# Building a minibinder around a tryptophan

Let's begin with a tryptophan. It sits on a helix of our target, an endodeoxyribonuclease, with a methionine and an isoleucine one turn away. Glutamates flank this greasy patch on one side and an arginine on the other. Facing it is an 80-residue minibinder. Every structure and outcome here is a computer prediction, not a measurement.

Here is the target: MSGLTIDMPLPPSVNNLFTNLKGGGRAKSAVYKAWIEEARWHVMIAWRNAGKPEWPAETPMRLDMRLGIEGRRRDCSNCVKAIEDLLVKNLPVPDDCWNDAGSWQRDETIPGLARVTIAALEQGGSG

And here is our starting binder: SEEEEEETRNISFKKLAKFFLSMLRFINEKGDKVSPKLKELFKPFKAFFFAVIFNDDGYEEALKIVSEGKKKFKKAKKKE

The two are predicted to dock like this:
């Protein structure tokens, strides 16, 4: 799926993704679970609207993110891991094609949203 | 023509998907305040919408069910 753009709600702050368990270890918080459920539907719907593109095997992906974080409330980089994990689990991308390149930037024109573009990583010359 | 029918289904899907996402947002914003009745009305809608995304067999039947669910959900939402 080259050139797929997905709009989704911004994930919760990194401090609110997990809760500590009594016996050790961590579990996803209620707010993170709710975000995953909502955001995964955004992902599946965008994939369907794009014609259900297939991802070629052994093809590295590039992720470019525009993050609608208003002002300086949160670091943009704190959104990246949750979005990557969501995409890996909800698109038909082989496990060995996780992203090798990407960018992220604040974009106050889309407040409350993350806009993610997924593309094949273009390589100059043969590898 | 098959091409015109496919385009009409895609437009209808996009409209229903937009409504579906707004239902998800409403349920998330209300959290524990969402009545069990509204949650129960939403479950079949999710199941059929998932089927429409991943399986085109029975697309017209799925659209009918989703359209009926849309009416029931809007009615129940107003009572919240």
């Amino acid at each position: 799926m080259s050139g797929l753009t997905i709009d989704m709600p911004l994930p919760p702050s990194v401090n609110n993704l997990f809760t500590n368990l009594k016996g050790g270890g961590r579990a996803k918080s209620a707010v993170y679970k709710a975000w995953i459920e909502e955001a995964r539907w955004h992902v599946m719907i965008a994939w369907r609207n794009a014609g259900k593109p297939e991802w070629p095997a052994e093809t590295p992906m590039r992720l470019d993110m525009r993050l609608g974080i208003e002002g300086r409330r949160r670091d943009c980089s704190n959104c990246v891991k949750a979005i990557e994990d969501l995409l890996v689990k909800n698109l038909p991308v082989p496990d060995d094609c996780w992203n090798d390149a990407g960018s992220w930037q604040r974009d106050e024109t889309i407040p409350g949203l993350a806009r993610v573009t997924i593309a094949a990583l273009e390589q100059g010359g043969s590898g | 023509s098959e091409e015109e029918e496919e385009e009409t289904r895609n437009i209808s899907f996009k409209k229903l998907a937009k409504f579906f996402l707004s239902m998800l947002r409403f349920i998330n914003e209300k959290g524990d305040k969402v009545s069990p009745k509204l949650k129960e009305l939403f479950k079949p809608f999710k199941a059929f919408f998932f089927a429409v995304i991943f399986n085109d067999d029975g697309y017209e039947e799925a659209l009918k069910i989703v359209s009926e669910g849309k009416k029931k959900f809007k009615k129940a939402k107003k009572k919240e």

That tryptophan is target W41. Around it gather F20, L21 and L24 from the binder's first helix, and K46, F49, F50 and I53 from its second. Binder R25 and K46 form salt bridges with target E38 and E37, respectively.

We compare each candidate with the reference, the best design so far. Changes are always in the binder.

## E80N

We start at the binder's C-terminus, where E80, which has no steady contact with the target, becomes asparagine. Predicted affinity is essentially unchanged, so we keep the starting design. N80 finds no partner either, suggesting that this charge matters little.

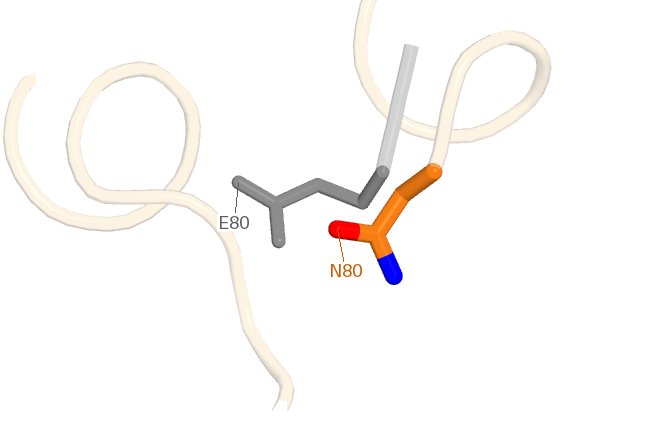
E80N, with no target residue near enough to draw; close-ups show the old side chain in gray, the new in orange and target residues in blue. These views use one predicted model apiece and draw its polar contacts as dashes; the text goes by what most predictions agree on, which may be fewer bonds.

## K71V

Binder K71, a loop residue with no lasting hold on the target, becomes valine. The modelled interface improves, and this candidate becomes the reference. V71 makes no steady contact here, while binder L21 loses its packing against target W41, and binder I53 against target R48. The contacts don't explain the gain.

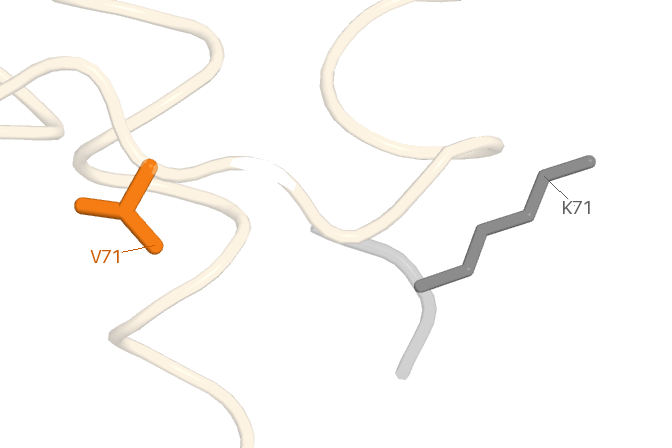
K71V, with the old binder laid onto the new pose and no target residue close enough to show.

## F49Y, I53W and N55Y

Now three side chains grow. In the second helix, F49 lies against target W41 and I45, and I53 touches target W41 and M44, with a backbone hydrogen bond to K52. Binder N55, in the following loop, only grazes that lysine.

Predicted affinity decreases sharply, and the binder can no longer be placed with confidence. Crowding around the target helix is plausible, but we can't single out one change.

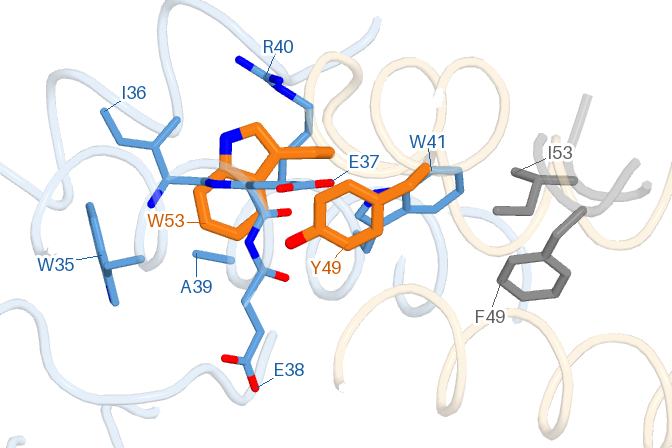
I53W and F49Y laid onto the earlier pose, near target residues including E37, R40 and W41.

## F20M

In the first helix, F20 rests against target W41, and here it becomes methionine. The candidate underperforms badly in silico, with no reliable pose. Methionine is hydrophobic too, so the position probably needs something more specific: a flat, rigid ring to meet the tryptophan.

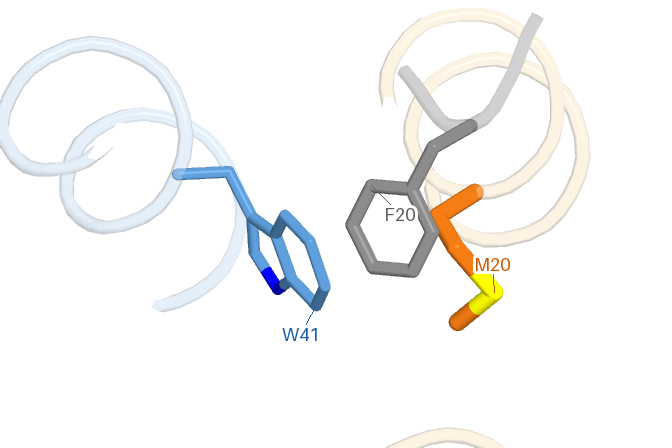
F20M beside target W41.

## F50A, I53K and E80M

F50 and I53, in the second helix, both cover target W41 and M44. They become alanine and lysine, while the free terminal E80 becomes methionine. This binder is predicted to bind far more weakly, and its placement is uncertain. Removing a ring and adding a charge likely spoils the hydrophobic face, though the effects can't be separated.

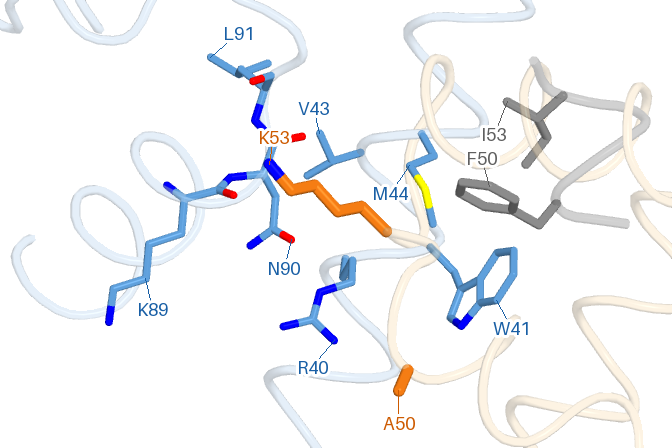
I53K and F50A laid onto the earlier pose, with target residues including R40, W41 and M44.

## E80A

Next, E80, still without a target partner, is trimmed to alanine. The modelled interface is no better and no worse, and the reference stays. Although the pose shifts, A80 makes no steady contact, as we might expect of a position outside the interface.

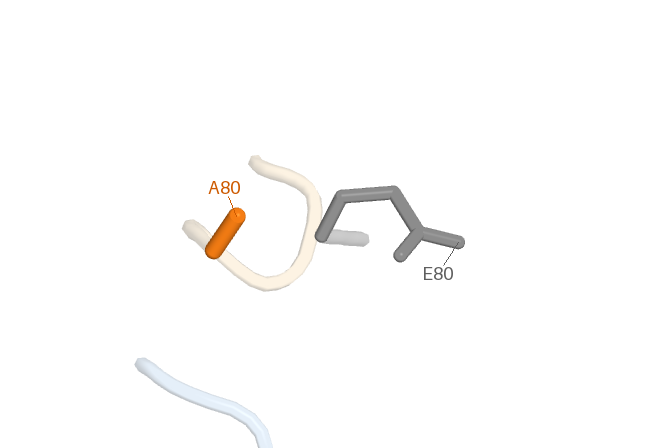
E80A, with the old binder laid onto the new pose and no target residue within drawing range.

## K14R, L21F and N28Y

These changes run along the first helix. K14 touches target N49, L21 sits against target H42 and I45, and N28 just brushes target A34. The modelled interface deteriorates severely, leaving no trustworthy pose. Each replacement is larger, so the added bulk may hold the helices apart, but we don't know which is responsible.

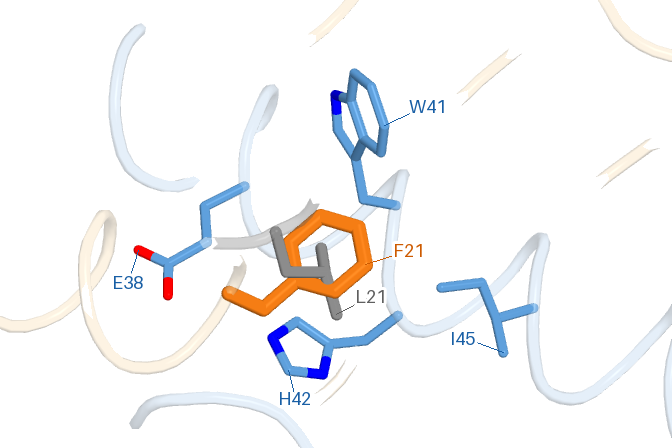
L21F among target E38, W41, H42 and I45.

## I53E

Here I53 changes alone, to glutamate. The isoleucine contacts target W41 and M44 and makes a backbone hydrogen bond with target K52. The change is expected to hurt greatly, and no convincing pose emerges. Target R48 is nearby, but the cost of burying a carboxylate against hydrophobic side chains probably outweighs any attraction to it.

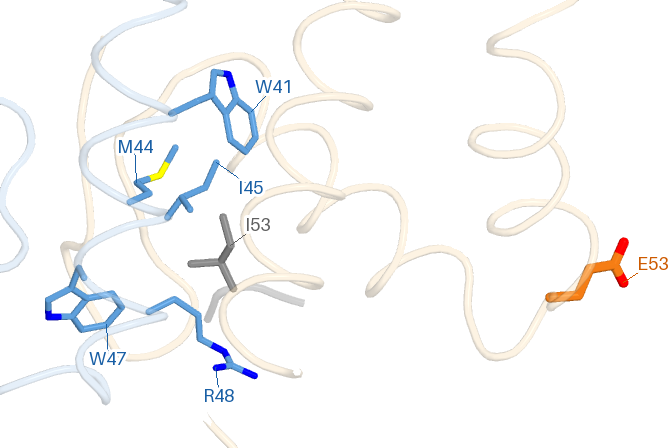
I53E laid onto the earlier pose, with target W41, M44, I45, W47 and R48.

## F13E, I53L and E80V

F13, in the first helix, spreads across target I45, R48 and N49. It becomes glutamate, while I53, on target W41 and M44, becomes leucine, and the unengaged E80 becomes valine. Predicted affinity holds about level, so we carry none of these forward.

Yet the pose shifts. E13 forms a salt bridge with target R48, and L53 meets target I45 and R48, with a backbone hydrogen bond to the latter. V80 skims target E58. Elsewhere, binder L21 regains target W41, while binder F49 loses both W41 and I45. The new contacts may roughly repay the lost ones.

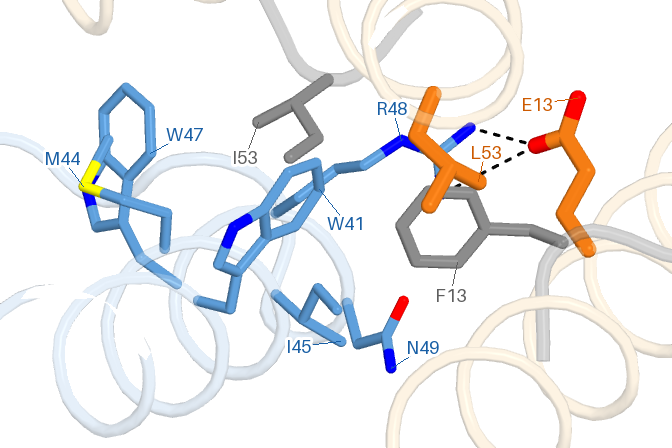
I53L and F13E with target W41, M44, I45, W47, R48 and N49.

## L24Q

L24, in the first helix, nestles against target E38 and W41. It becomes glutamine, similar in size but polar. Predicted affinity decreases steeply, and we have no dependable pose to inspect. The likely problem is an amide that must shed water beside the tryptophan without gaining good hydrogen bonds.

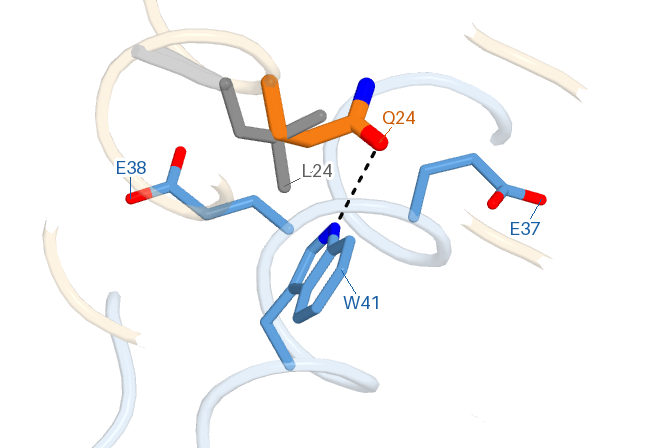
L24Q beside target E37, E38 and W41.

## F13K

Back at F13, the ring lying over target I45, R48 and N49 gives way to lysine. This candidate underperforms in silico. K13 puts a positive charge close to target R48, the pose shifts, and binder I53 loses its contacts with target W41, M44 and K52. Repulsion, on top of lost packing, would explain this, and fits the tolerance of glutamate here in the earlier combination.

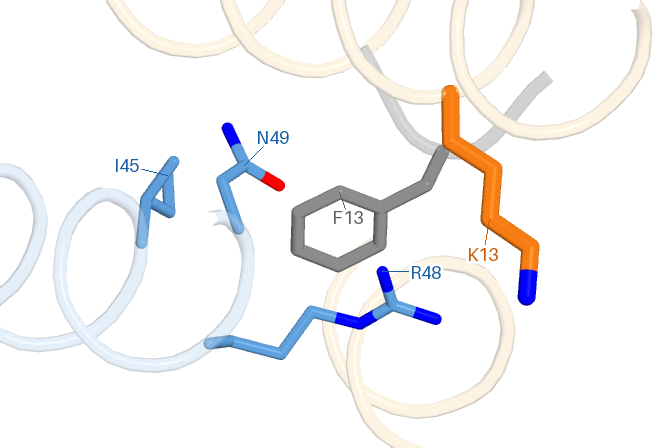
F13K beside target I45, R48 and N49.

## A17S, F49L and D57T

A17, in the first helix, touches target I45, and F49, in the second, touches target W41 and I45. D57 sits in a loop without a steady partner. With serine, leucine and threonine in their places, the binder is predicted to bind more tightly. It becomes our reference, retaining K71V.

S17 still meets target I45, L49 keeps only W41, and T57 stays free. As the pose shifts, binder L21, N28 and I53 gain packing against target W41, A34 and R48, respectively, while binder D56 loses a salt bridge to target K52. Perhaps the smaller leucine lets the helices settle better, but no change can take the credit alone.

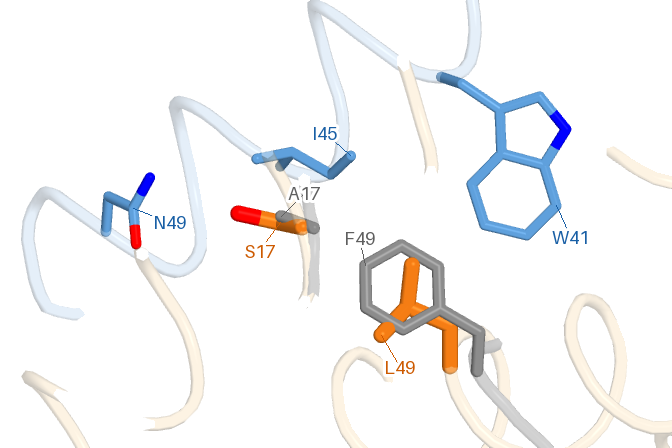
F49L and A17S with target W41, I45 and N49.

## D32K

Now the charge is reversed at D32, a binder loop residue with no steady target contact. The candidate performs much like the reference in silico, and we keep aspartate. K32 finds no partner, and binder N28 slips off target A34, which suggests that this edge contact is worth little.

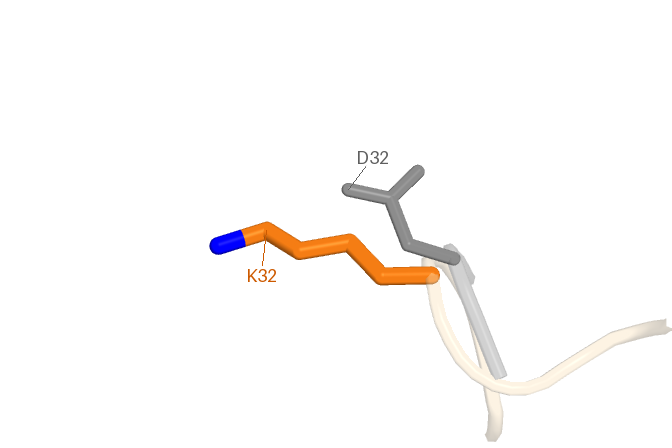
D32K, with the old binder laid onto the new pose and no target residue near enough to appear.

## F13N, F20Y and I53V

F13 covers target I45, R48 and N49, and F20 meets target W41. In the current reference, I53 lies against target M44, W47 and R48, keeping its backbone hydrogen bond with K52. They become asparagine, tyrosine and valine.

The modelled interface deteriorates drastically, with no credible pose. Two side chains shrink and the third gains a hydroxyl, so lost packing and added polarity could both contribute.

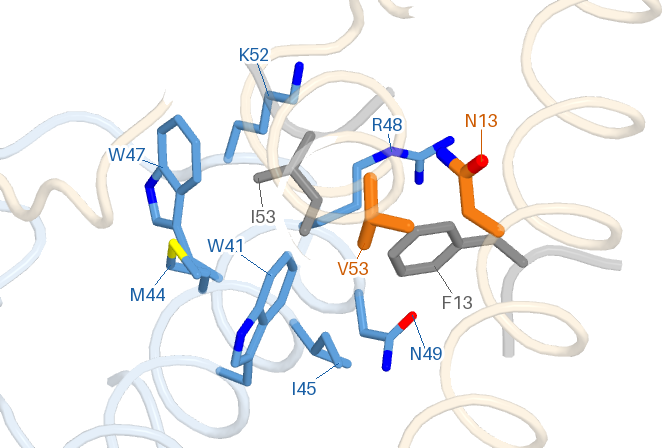
I53V and F13N laid onto the earlier pose, with target residues including M44, I45, W47 and R48.

## K46A

K46, in the second helix, pairs its charge with target E37 and also leans on target W41. Shortening it to alanine is expected to hurt a great deal, and the binder has no well-defined placement. The lysine probably matters because it does both jobs, and a methyl group is too short for either.

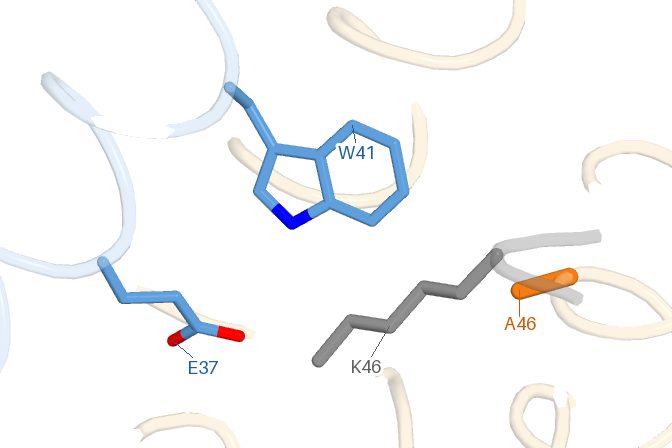
K46A laid onto the earlier pose, beside target E37 and W41.

## M23L, F50E and V52I

M23, in the first helix, has no steady target contact. In the second, F50 covers target W41 and M44, and V52 lightly brushes target R48 and K52. With leucine, glutamate and isoleucine substituted, predicted affinity decreases.

L23 stays unengaged, I52 rests against target R48, and E50 keeps target W41 but loses M44. The pose moves, bringing binder F54 onto target R40 and W41 but breaking the hydrogen bond from binder N10 to target R48. A charge on the hydrophobic patch is a reasonable suspect, although this candidate doesn't isolate it.

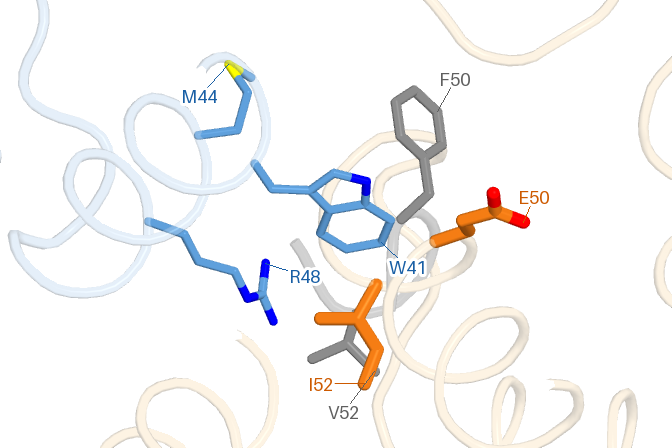
F50E and V52I with target W41, M44 and R48.

## F50P

The same F50, over target W41 and M44, now becomes proline. The binder is predicted to bind much more weakly, and its pose is unresolved. Proline removes the aromatic ring and also a backbone hydrogen-bond donor, so it may distort the second helix as well as uncover the patch.

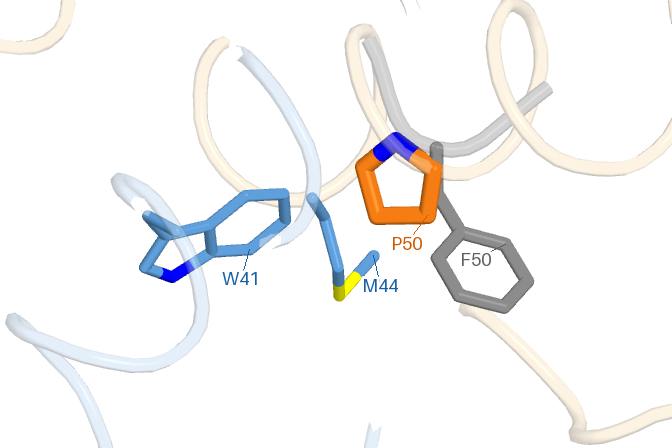
F50P beside target W41 and M44.

## N55T

N55, in the loop after the second helix, only just reaches target K52. With threonine there, the candidate underperforms in silico. T55 makes the same glancing contact, but binder N28 leaves target A34. Binder V71, which engages the target in the current reference, loses its backbone hydrogen bond to target R40 and its packing on W41. A branched side chain may reshape the loop and displace the chain beyond it.

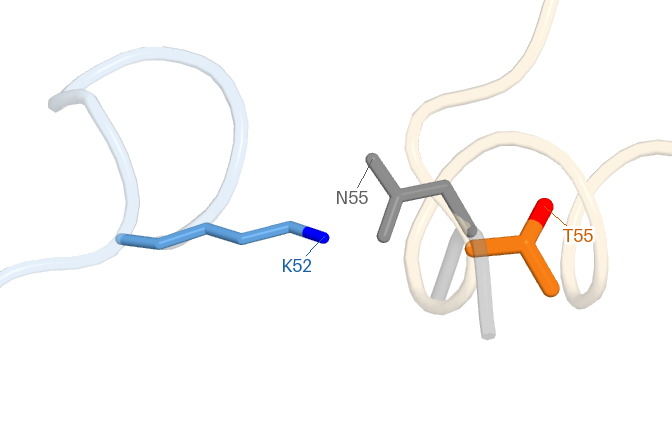
N55T beside target K52.

## A17S, F49L, D57T and K71V together

Our best design carries these four changes. It far outperforms the starting binder in silico, and its interface is predicted with confidence.

Here is its sequence: SEEEEEETRNISFKKLSKFFLSMLRFINEKGDKVSPKLKELFKPFKAFLFAVIFNDTGYEEALKIVSEGKVKFKKAKKKE

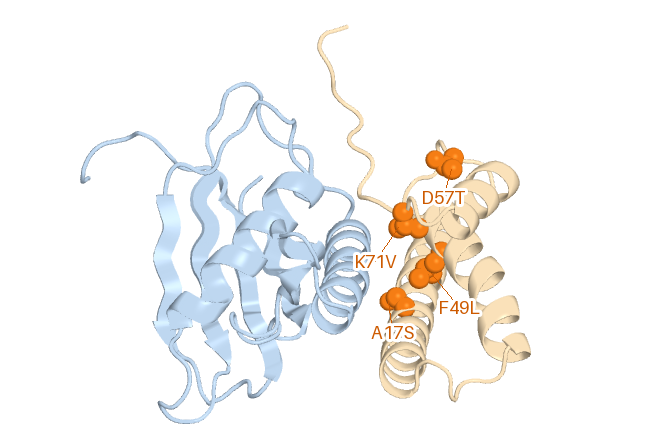
The whole final complex, with the target in pale blue, the binder in pale orange, and the A17S, F49L, D57T and K71V side chains as orange spheres.

So what does this target want? The predictions favor a close hydrophobic collar around target W41. The clearest evidence comes from single changes, which support phenylalanine at binder position 20, leucine at 24, and a lysine at 46 that also reaches target E37. Binder L21, L49, F50 and I53 complete the surface over target W41, M44 and I45. Every candidate that replaces F50 fares worse in silico, while at 53 only leucine is tolerated, and that alongside other changes.

At the rim, the predictions favor complementary charge. Binder R25 pairs with target E38, and position 13, facing target R48, suits phenylalanine or possibly glutamate. The binder's tail extends the modelled interface: V71 meets target R40, W41 and M44, F73 lies among target V43, M44, W47 and the loop from N90 to P92, and K75 forms a salt bridge with target D95. The contributions of F73 and K75 remain untested.

The predictions argue against glutamine at binder position 24, lysine at 13, glutamate at 53, proline at 50 and threonine at 55, and against enlarging several interface residues at once. What they favor is a snug, greasy fit around the tryptophan, with matching charges at its edges.